The starting design is a 92-residue helical minibinder that lays its third, fourth and fifth helices against a largely helical face of its target, an archaeal SWIM-type domain-containing protein. Every structure here is a model, and every effect on binding comes from a calculation rather than an experiment.

The target sequence, which may be one domain of the protein: MEPVNWKELLQKLVAEASVLRGERMQAQVLKQTVAHALQQAESESADAKIVGRLDLLLMELTEVTKENVCTNTKCPHYSKRCKMR

The starting design: SRLRRELARLARALLAALSGEARRKLAIVRASPSPFEAIEEHLSPDDDAVEALAQYFFWSEKSEPLGFSEAETERSGRRVLRFMEEVLRRRQ

Folding the sequences together gives this model.
């Protein structure tokens, strides 16, 4: 079994997350992929920095997939993540 | 909560060790709407103390608003704890 290249996988997952930020349902699928990667990284005793970055990515995807994330391009505060409520 | 007290203690130790430049980087990352992008843009491999502190603050500030269960909060907090302990060990 070849070891996982966590740096390359993390870069790929981040790139996918950047593309999907405006697509809440598709971001939910990616969130599950990141959650599985995080579990695998912990089971393989991956470096704490890598585990921490996966956890941060999961947290960001959790925030993006909540119903109150602004996806309306006409919103005055439209961005990758809307903070106005 | 015992986990929160342990994390706070380690966070104070890391904060006390930061240079002025590192403190500025931490402030930039904490203010960012995208923590992951801010870490990649502003932090180098030498900034692990800043990154660990950023993870601590995001964990502390976001777990409840994101609706994490007690179990999810504890698991995430233990990941932050492991990272902070490793950073402190390396700086000895």
């Amino acid at each position: 079994m070849e070891p996982v290249n966590w740096k390359e996988l993390l870069q790929k997952l981040v790139a996918e997350a950047s593309v999907l930020r405006g697509e809440r349902m598709q971001a939910q699928v990616l969130k599950q992929t990141v959650a599985h990667a995080l579990q695998q990284a912990e089971s393989e005793s991956a470096d704490a920095k890598i585990v921490g970055r996966l956890d941060l990515l999961l947290m960001e995807l959790t925030e993006v997939t909540k119903e109150n994330v602004c996806t309306n391009t006409k919103c005055p505060h439209y961005s990758k993540r809307c903070k106005m409520r | 909560s015992r986990l929160r007290r342990e994390l706070a203690r380690l966070a104070r130790a890391l904060l006390a060790a930061l240079s002025g430049e590192a403190r500025r980087k931490l402030a930039i990352v904490r203010a960012s709407p995208s923590p992951f992008e801010a870490i990649e843009e502003h932090l180098s491999p030498d900034d692990d103390a800043v990154e660990a502190l950023a993870q601590y603050f995001f964990w502390s500030e976001k777990s409840e608003p994101l609706g994490f269960s007690e179990a999810e909060t504890e698991r995430s907090g233990r990941r932050v704890l492991r990272f902070m302990e490793e950073v402190l060990r390396r700086r000895q």

At the center of the interface, binder F36 rests on target V14, L56 and L57, and binder Q55 and F58 also lean on that leucine at 56. Farther along helix 4, binder L66 covers target M59, T62 and E63. Salt bridges, the pairings of oppositely charged side chains, surround these contacts. The binder's E37, D48, E51 and K62 pair with the target's R21, K49, R53 and E63, respectively. From helix 5, binder R79 reaches target E42 and D55, while binder F83 lies against target A48 and K49.

The first variant makes two edits in helix 3, P to I at position 35 and E to A at position 37. The proline only grazes target E60, whereas the glutamate lies against target R21 and pairs with its charge. Predicted affinity is about unchanged, and the start remains the best design so far. Binder I35 makes a backbone hydrogen bond to target E60, the alanine has no lasting contact, and binder F58 picks up target M59. Either the lost salt bridge is worth little or the gains offset it.

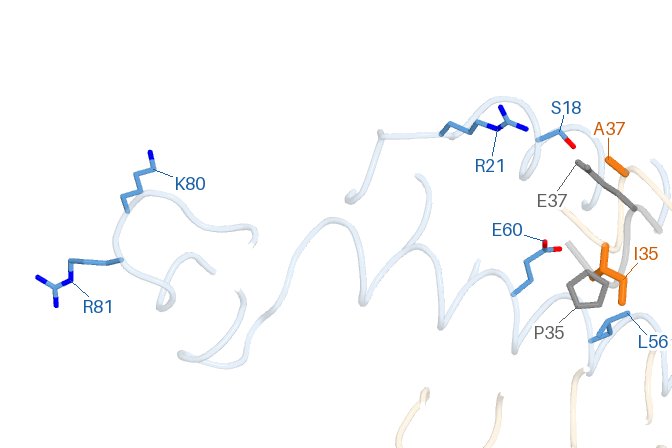
P to I at position 35 and E to A at position 37 near target R21 and E60, with old side chains gray, new ones orange and target residues blue. Only one of the repeated predictions is pictured each time, with dashes for its possible hydrogen bonds; only those that persist from model to model count as bonds in the text.

Next come S to T at position 34 and F to Y at position 36. The serine, in a loop, hydrogen-bonds to target R21 and E60, and the phenylalanine covers target V14, L56 and L57. This variant ranks about the same and is set aside. The threonine rests on R21 without those hydrogen bonds, and the tyrosine keeps V14 but trades the leucines for target R53. New contacts elsewhere, including binder P35 on target L56, may even out the exchange.

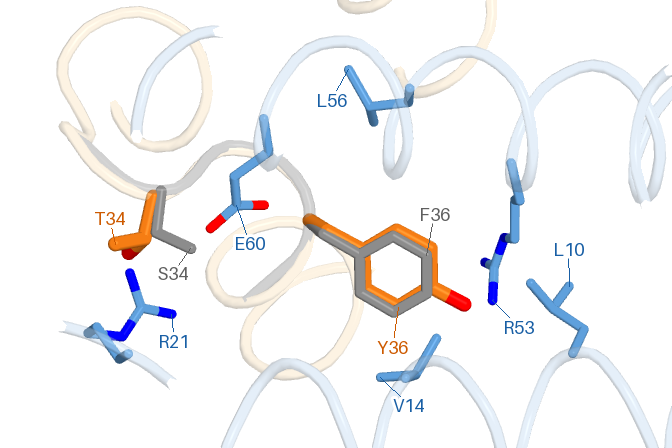
S to T at position 34 and F to Y at position 36 near target V14, R21 and R53, with the old binder laid onto the new pose.

In helix 4, D to W at position 48 replaces an aspartate that sits against target K49 and forms a salt bridge with it. The result is expected to be a weaker binder. The modelled complex has no reliable arrangement, so the tryptophan's contacts are unknown. Losing the charge, adding a bulky ring, or both could be responsible.

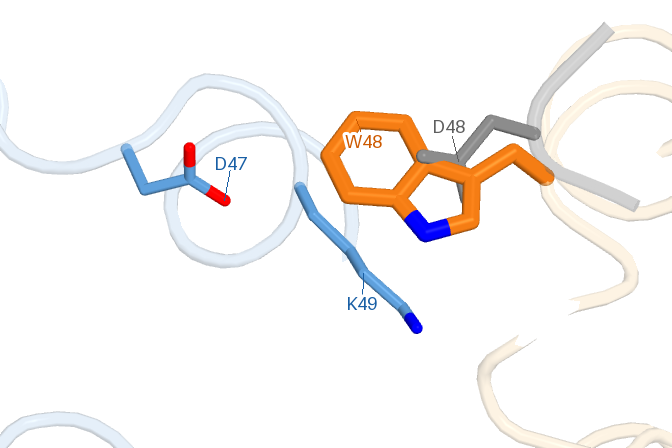
D to W at position 48, beside target D47 and K49.

S to H at position 34 changes only the loop serine that hydrogen-bonds to target R21 and E60. The edit is expected neither to help nor to hurt. Histidine lies against R21 and makes neither bond, which suggests that the interface depends little on them.

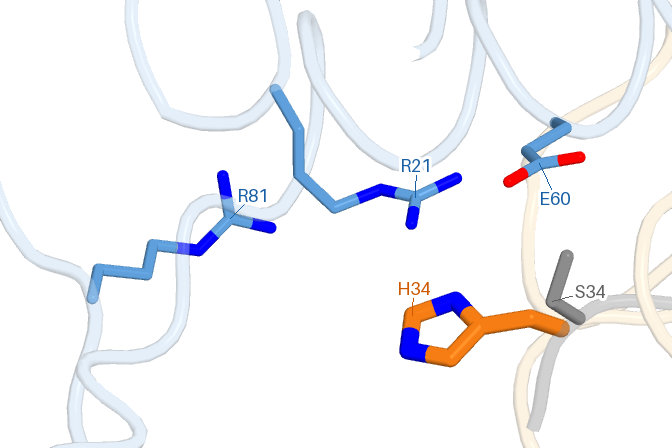
S to H at position 34, with target R21 and E60.

E to Q at position 51 alters a glutamate that touches target K49 and R53 and forms a salt bridge with the arginine. Predicted affinity falls, and the binder cannot be placed with confidence. Glutamine has nearly the size and shape of glutamate but is neutral, so the missing negative charge beside these basic target residues is the likely cause.

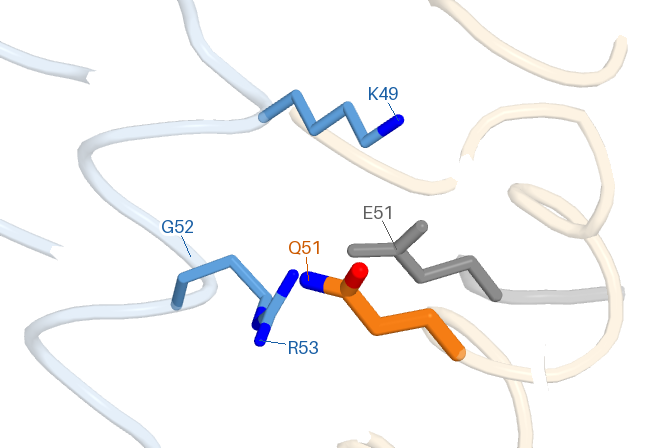
E to Q at position 51, with target K49, G52 and R53.

Another variant combines E to G at position 51 with K to I at position 62, replacing the partners of target R53 and E63. It ranks worse, again without a trustworthy placement. Both charges are gone, and glycine also tends to destabilize a helix. Since neutralizing position 51 is already unfavorable on its own, this says little about binder K62.

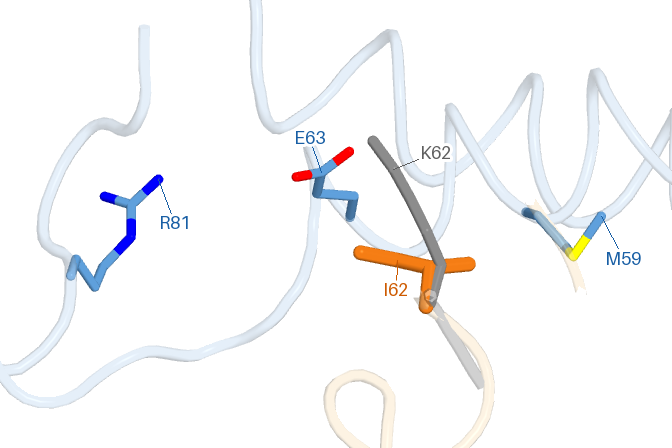
K to I at position 62, near target M59 and E63.

Still working from the start, E to D at position 37 shortens the side chain that lies along target R21 and pairs with it. The ranking holds level, and the edit is not kept. Aspartate preserves the salt bridge without the packing, and binder L66 gains a backbone hydrogen bond to target K66. The length of this acid seems to matter little.

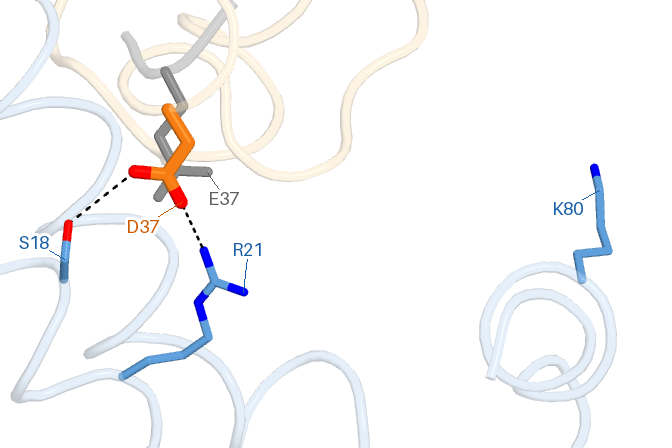
E to D at position 37, near target S18 and R21.

F to Y at position 58 and F to Y at position 68 each add a hydroxyl to a ring. The first phenylalanine sits on target L56, and the second, in a loop, just brushes target T62. Predicted affinity rises, and this becomes the best design so far, with both tyrosines carried forward. Binder Y58 spreads across target L56, M59 and E60 and hydrogen-bonds to target E63, while binder Y68 settles on the same methionine. Tyrosine plausibly suits a hydrophobic patch edged with acids, because its ring can cover the patch while its hydroxyl bonds at the rim. The edits arrive together, so neither can take the credit alone.

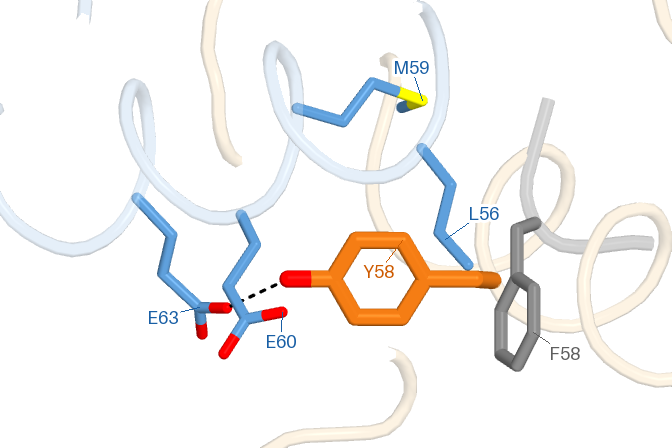
F to Y at position 58, with target L56, M59, E60 and E63.

On this new background, F to V at position 36 is paired with G to L at position 77. The phenylalanine now touches target V14, R53, L56 and L57, with a backbone hydrogen bond to target E60, and the glycine has no regular partner. The variant ranks about level, so neither edit stays. Valine keeps most of those contacts, and the leucine makes no stable ones. Binder W59 gains target D55 and M59, but binder Y58 and K62 lose their polar links to target E63, so gains and losses may cancel. A large ring appears unnecessary at position 36.

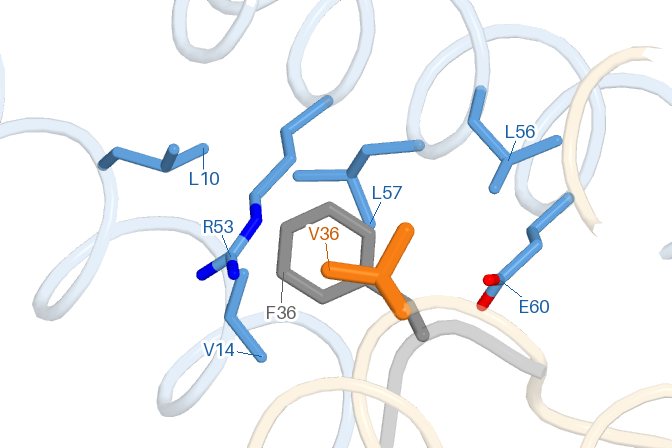
F to V at position 36, among target V14, R53, L56, L57 and E60.

S to K at position 34 and E to D at position 51 change the serine bonded to target R21 and E60 and the glutamate paired with target R53. Predicted affinity hardly moves, and the best design so far stands. The lysine only skims E60, while the aspartate keeps the salt bridge to R53. Set beside the glutamine result, this suggests that charge matters more than length at position 51.

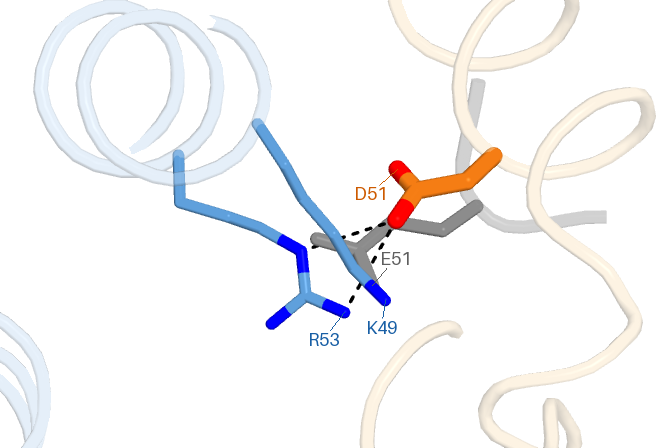
E to D at position 51, with target K49 and R53.

F to S at position 36 puts a small polar side chain in place of the ring that covers target V14, R53, L56 and L57. This variant is expected to be a stronger binder, and the serine joins the two tyrosines in the best design so far. It still touches V14 and keeps the backbone hydrogen bond to target E60, and it adds a side-chain hydrogen bond to that glutamate. Binder P35 now rests on target E60 too. Here the credit belongs to a single edit. A reasonable reading is that serine lets the start of helix 3 fit snugly around E60, which outweighs the hydrophobic contact given up. Valine has no hydroxyl to offer, and tyrosine holds its own much farther from the backbone.

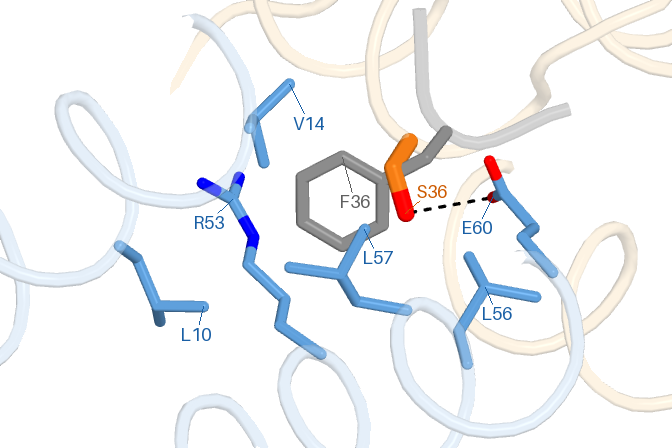
F to S at position 36, among target V14, R53, L56, L57 and E60.

E to A at position 37 is now made alone, at a point where the glutamate has only glancing contact with target V14 and S18. It leaves predicted affinity about where it was and is not carried forward. Alanine brushes the same residues, so there is probably little here to lose.

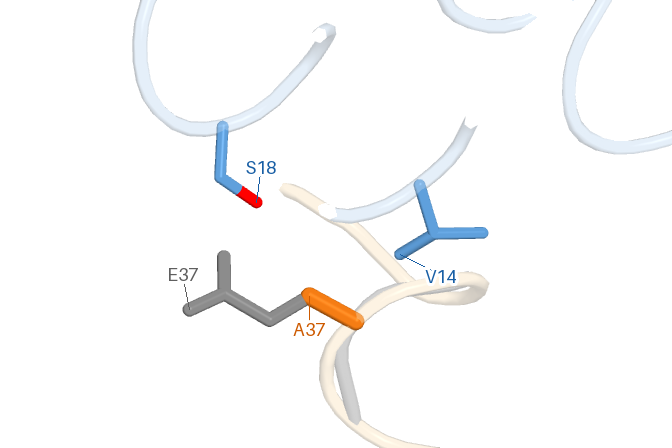
E to A at position 37, near target V14 and S18.

S to N at position 34 replaces a serine whose remaining hydrogen bond is to target E60. The two designs rank alike, and serine stays. Asparagine scarcely reaches E60, while binder I39 gains contact with target R53 and binder E51 forms a salt bridge with target K49. As with threonine, histidine and lysine, this loop position looks tolerant.

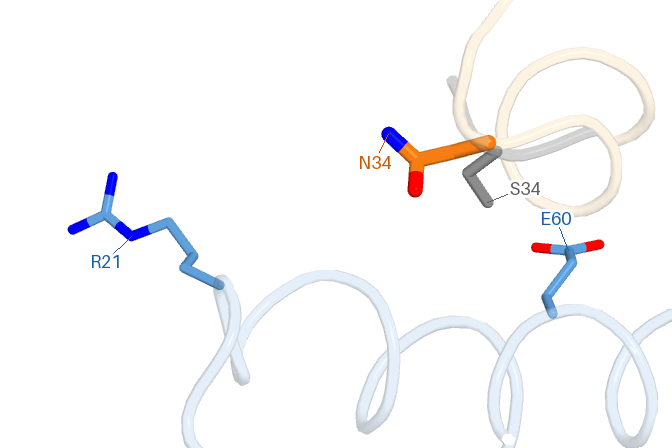
S to N at position 34, with target R21 and E60.

P to E at position 35 and L to V at position 66 act on separate parts of the interface. The proline lies on target L56 and E60, and the leucine on target M59, T62 and E63. Predicted affinity falls sharply. The binder shifts on the target, leaving the new glutamate just within reach of target R53 and the shorter valine without T62. Some contacts form elsewhere, but binder S36 loses target V14 and its hydrogen bonds to target E60. An acid at position 35 may be repelled by E60, and valine may fill the leucine's space poorly, but this variant cannot separate the two effects.

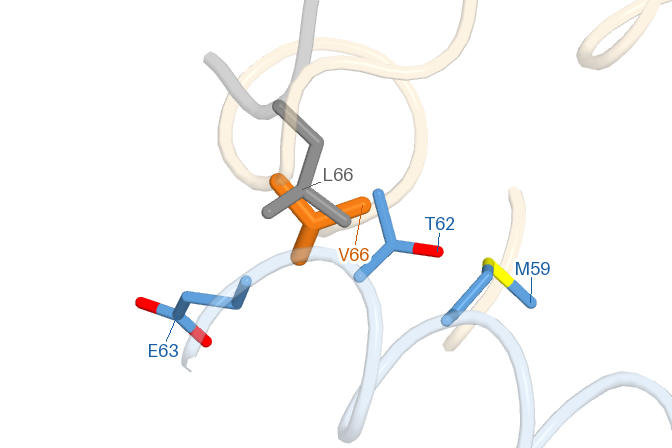
L to V at position 66, with target M59, T62 and E63.

E to D at position 51 returns, this time with R to L at position 91. The glutamate lies against target K49 and R53 and pairs with the latter, while binder R91 has no persistent contact. The variant ranks better and becomes the best design so far, keeping both edits. Aspartate holds the salt bridge to R53, and the leucine finds no steady partner. Binder I39 gains contact with target R53, and binder R90 loses its salt bridge with target D47. These contacts do not clearly explain the gain. Because the same aspartate made no difference in its earlier pairing, it cannot be credited alone.

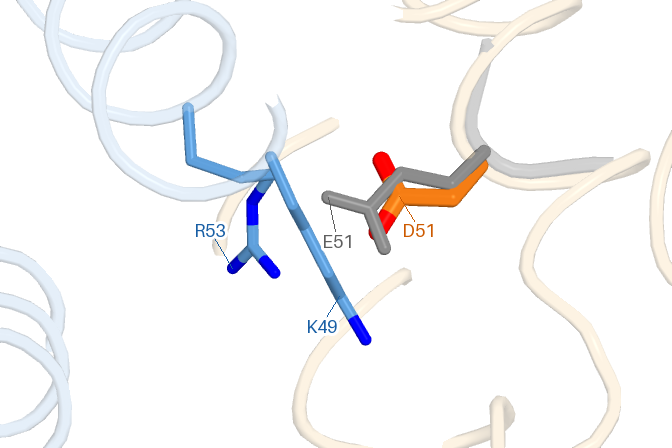
E to D at position 51, beside target K49 and R53.

S to W at position 36 comes with F to L at position 83. The serine touches target V14 and hydrogen-bonds to target E60, and the phenylalanine covers target A48 and K49. Together the edits are expected to hurt badly, and neither is kept. Tryptophan contacts target V14, A17, L57 and E60 and retains the backbone hydrogen bond, but the side-chain bond is gone. Leucine reaches only K49. Binder I39 also comes away from target R53, and binder D48 no longer packs against target K49. The bulky ring may wedge helix 3 out of its fit, or the smaller leucine may loosen helix 5, and both could contribute.

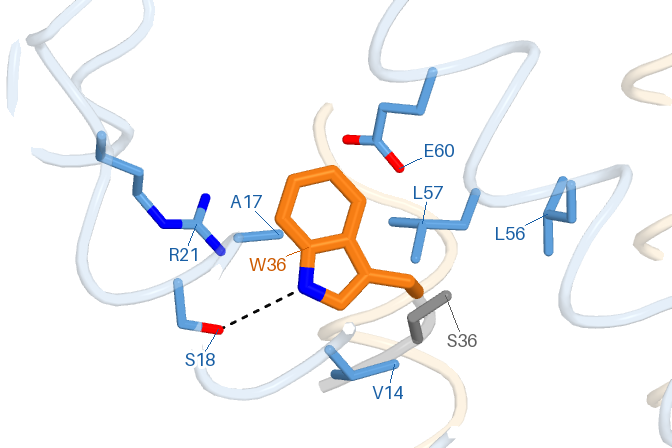
S to W at position 36, among target V14, A17, L57 and E60.

The best design overall carries F to S at position 36, E to D at position 51, F to Y at positions 58 and 68, and R to L at position 91. It ranks far better than the start, and its interface is predicted with confidence.

Its sequence: SRLRRELARLARALLAALSGEARRKLAIVRASPSPSEAIEEHLSPDDDAVDALAQYFYWSEKSEPLGYSEAETERSGRRVLRFMEEVLRRLQ

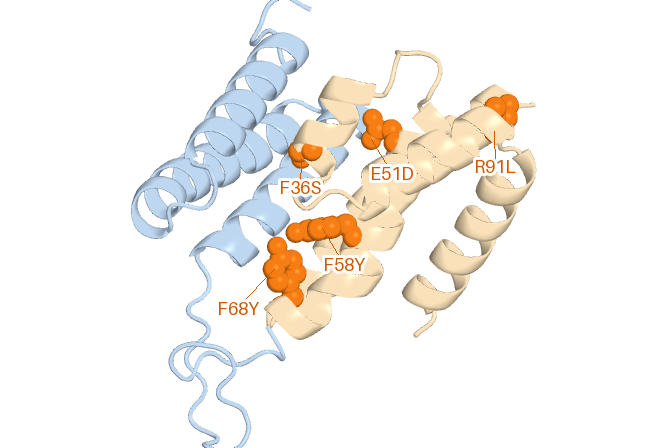
The whole final complex, with the target pale blue, the binder pale orange and the side chains that differ from the start as orange spheres.

Against this target, the predictions favor a binder that covers the hydrophobic patch at target L56 and M59 while bonding to the neighboring acids, E60 and E63. On the binder, that means tyrosines at 58 and 68, supported as a pair, and a small hydrogen-bonding serine at 36, with proline at 35 and leucine at 66 retained. They also favor acids at binder positions 48 and 51, facing target K49 and R53, with either aspartate or glutamate serving at 51. Binder K62, R79 and F83 extend the modelled interface, although no variant tests any of them alone. Binder positions 34 and 37 accept varied side chains with little consequence.

The predictions argue against removing the negative charge at binder position 48 or 51. They argue most strongly against two combinations, glutamate at 35 with valine at 66 and tryptophan at 36 with leucine at 83, both of which disturb the hydrogen bonding to target E60 and trim hydrophobic contact elsewhere.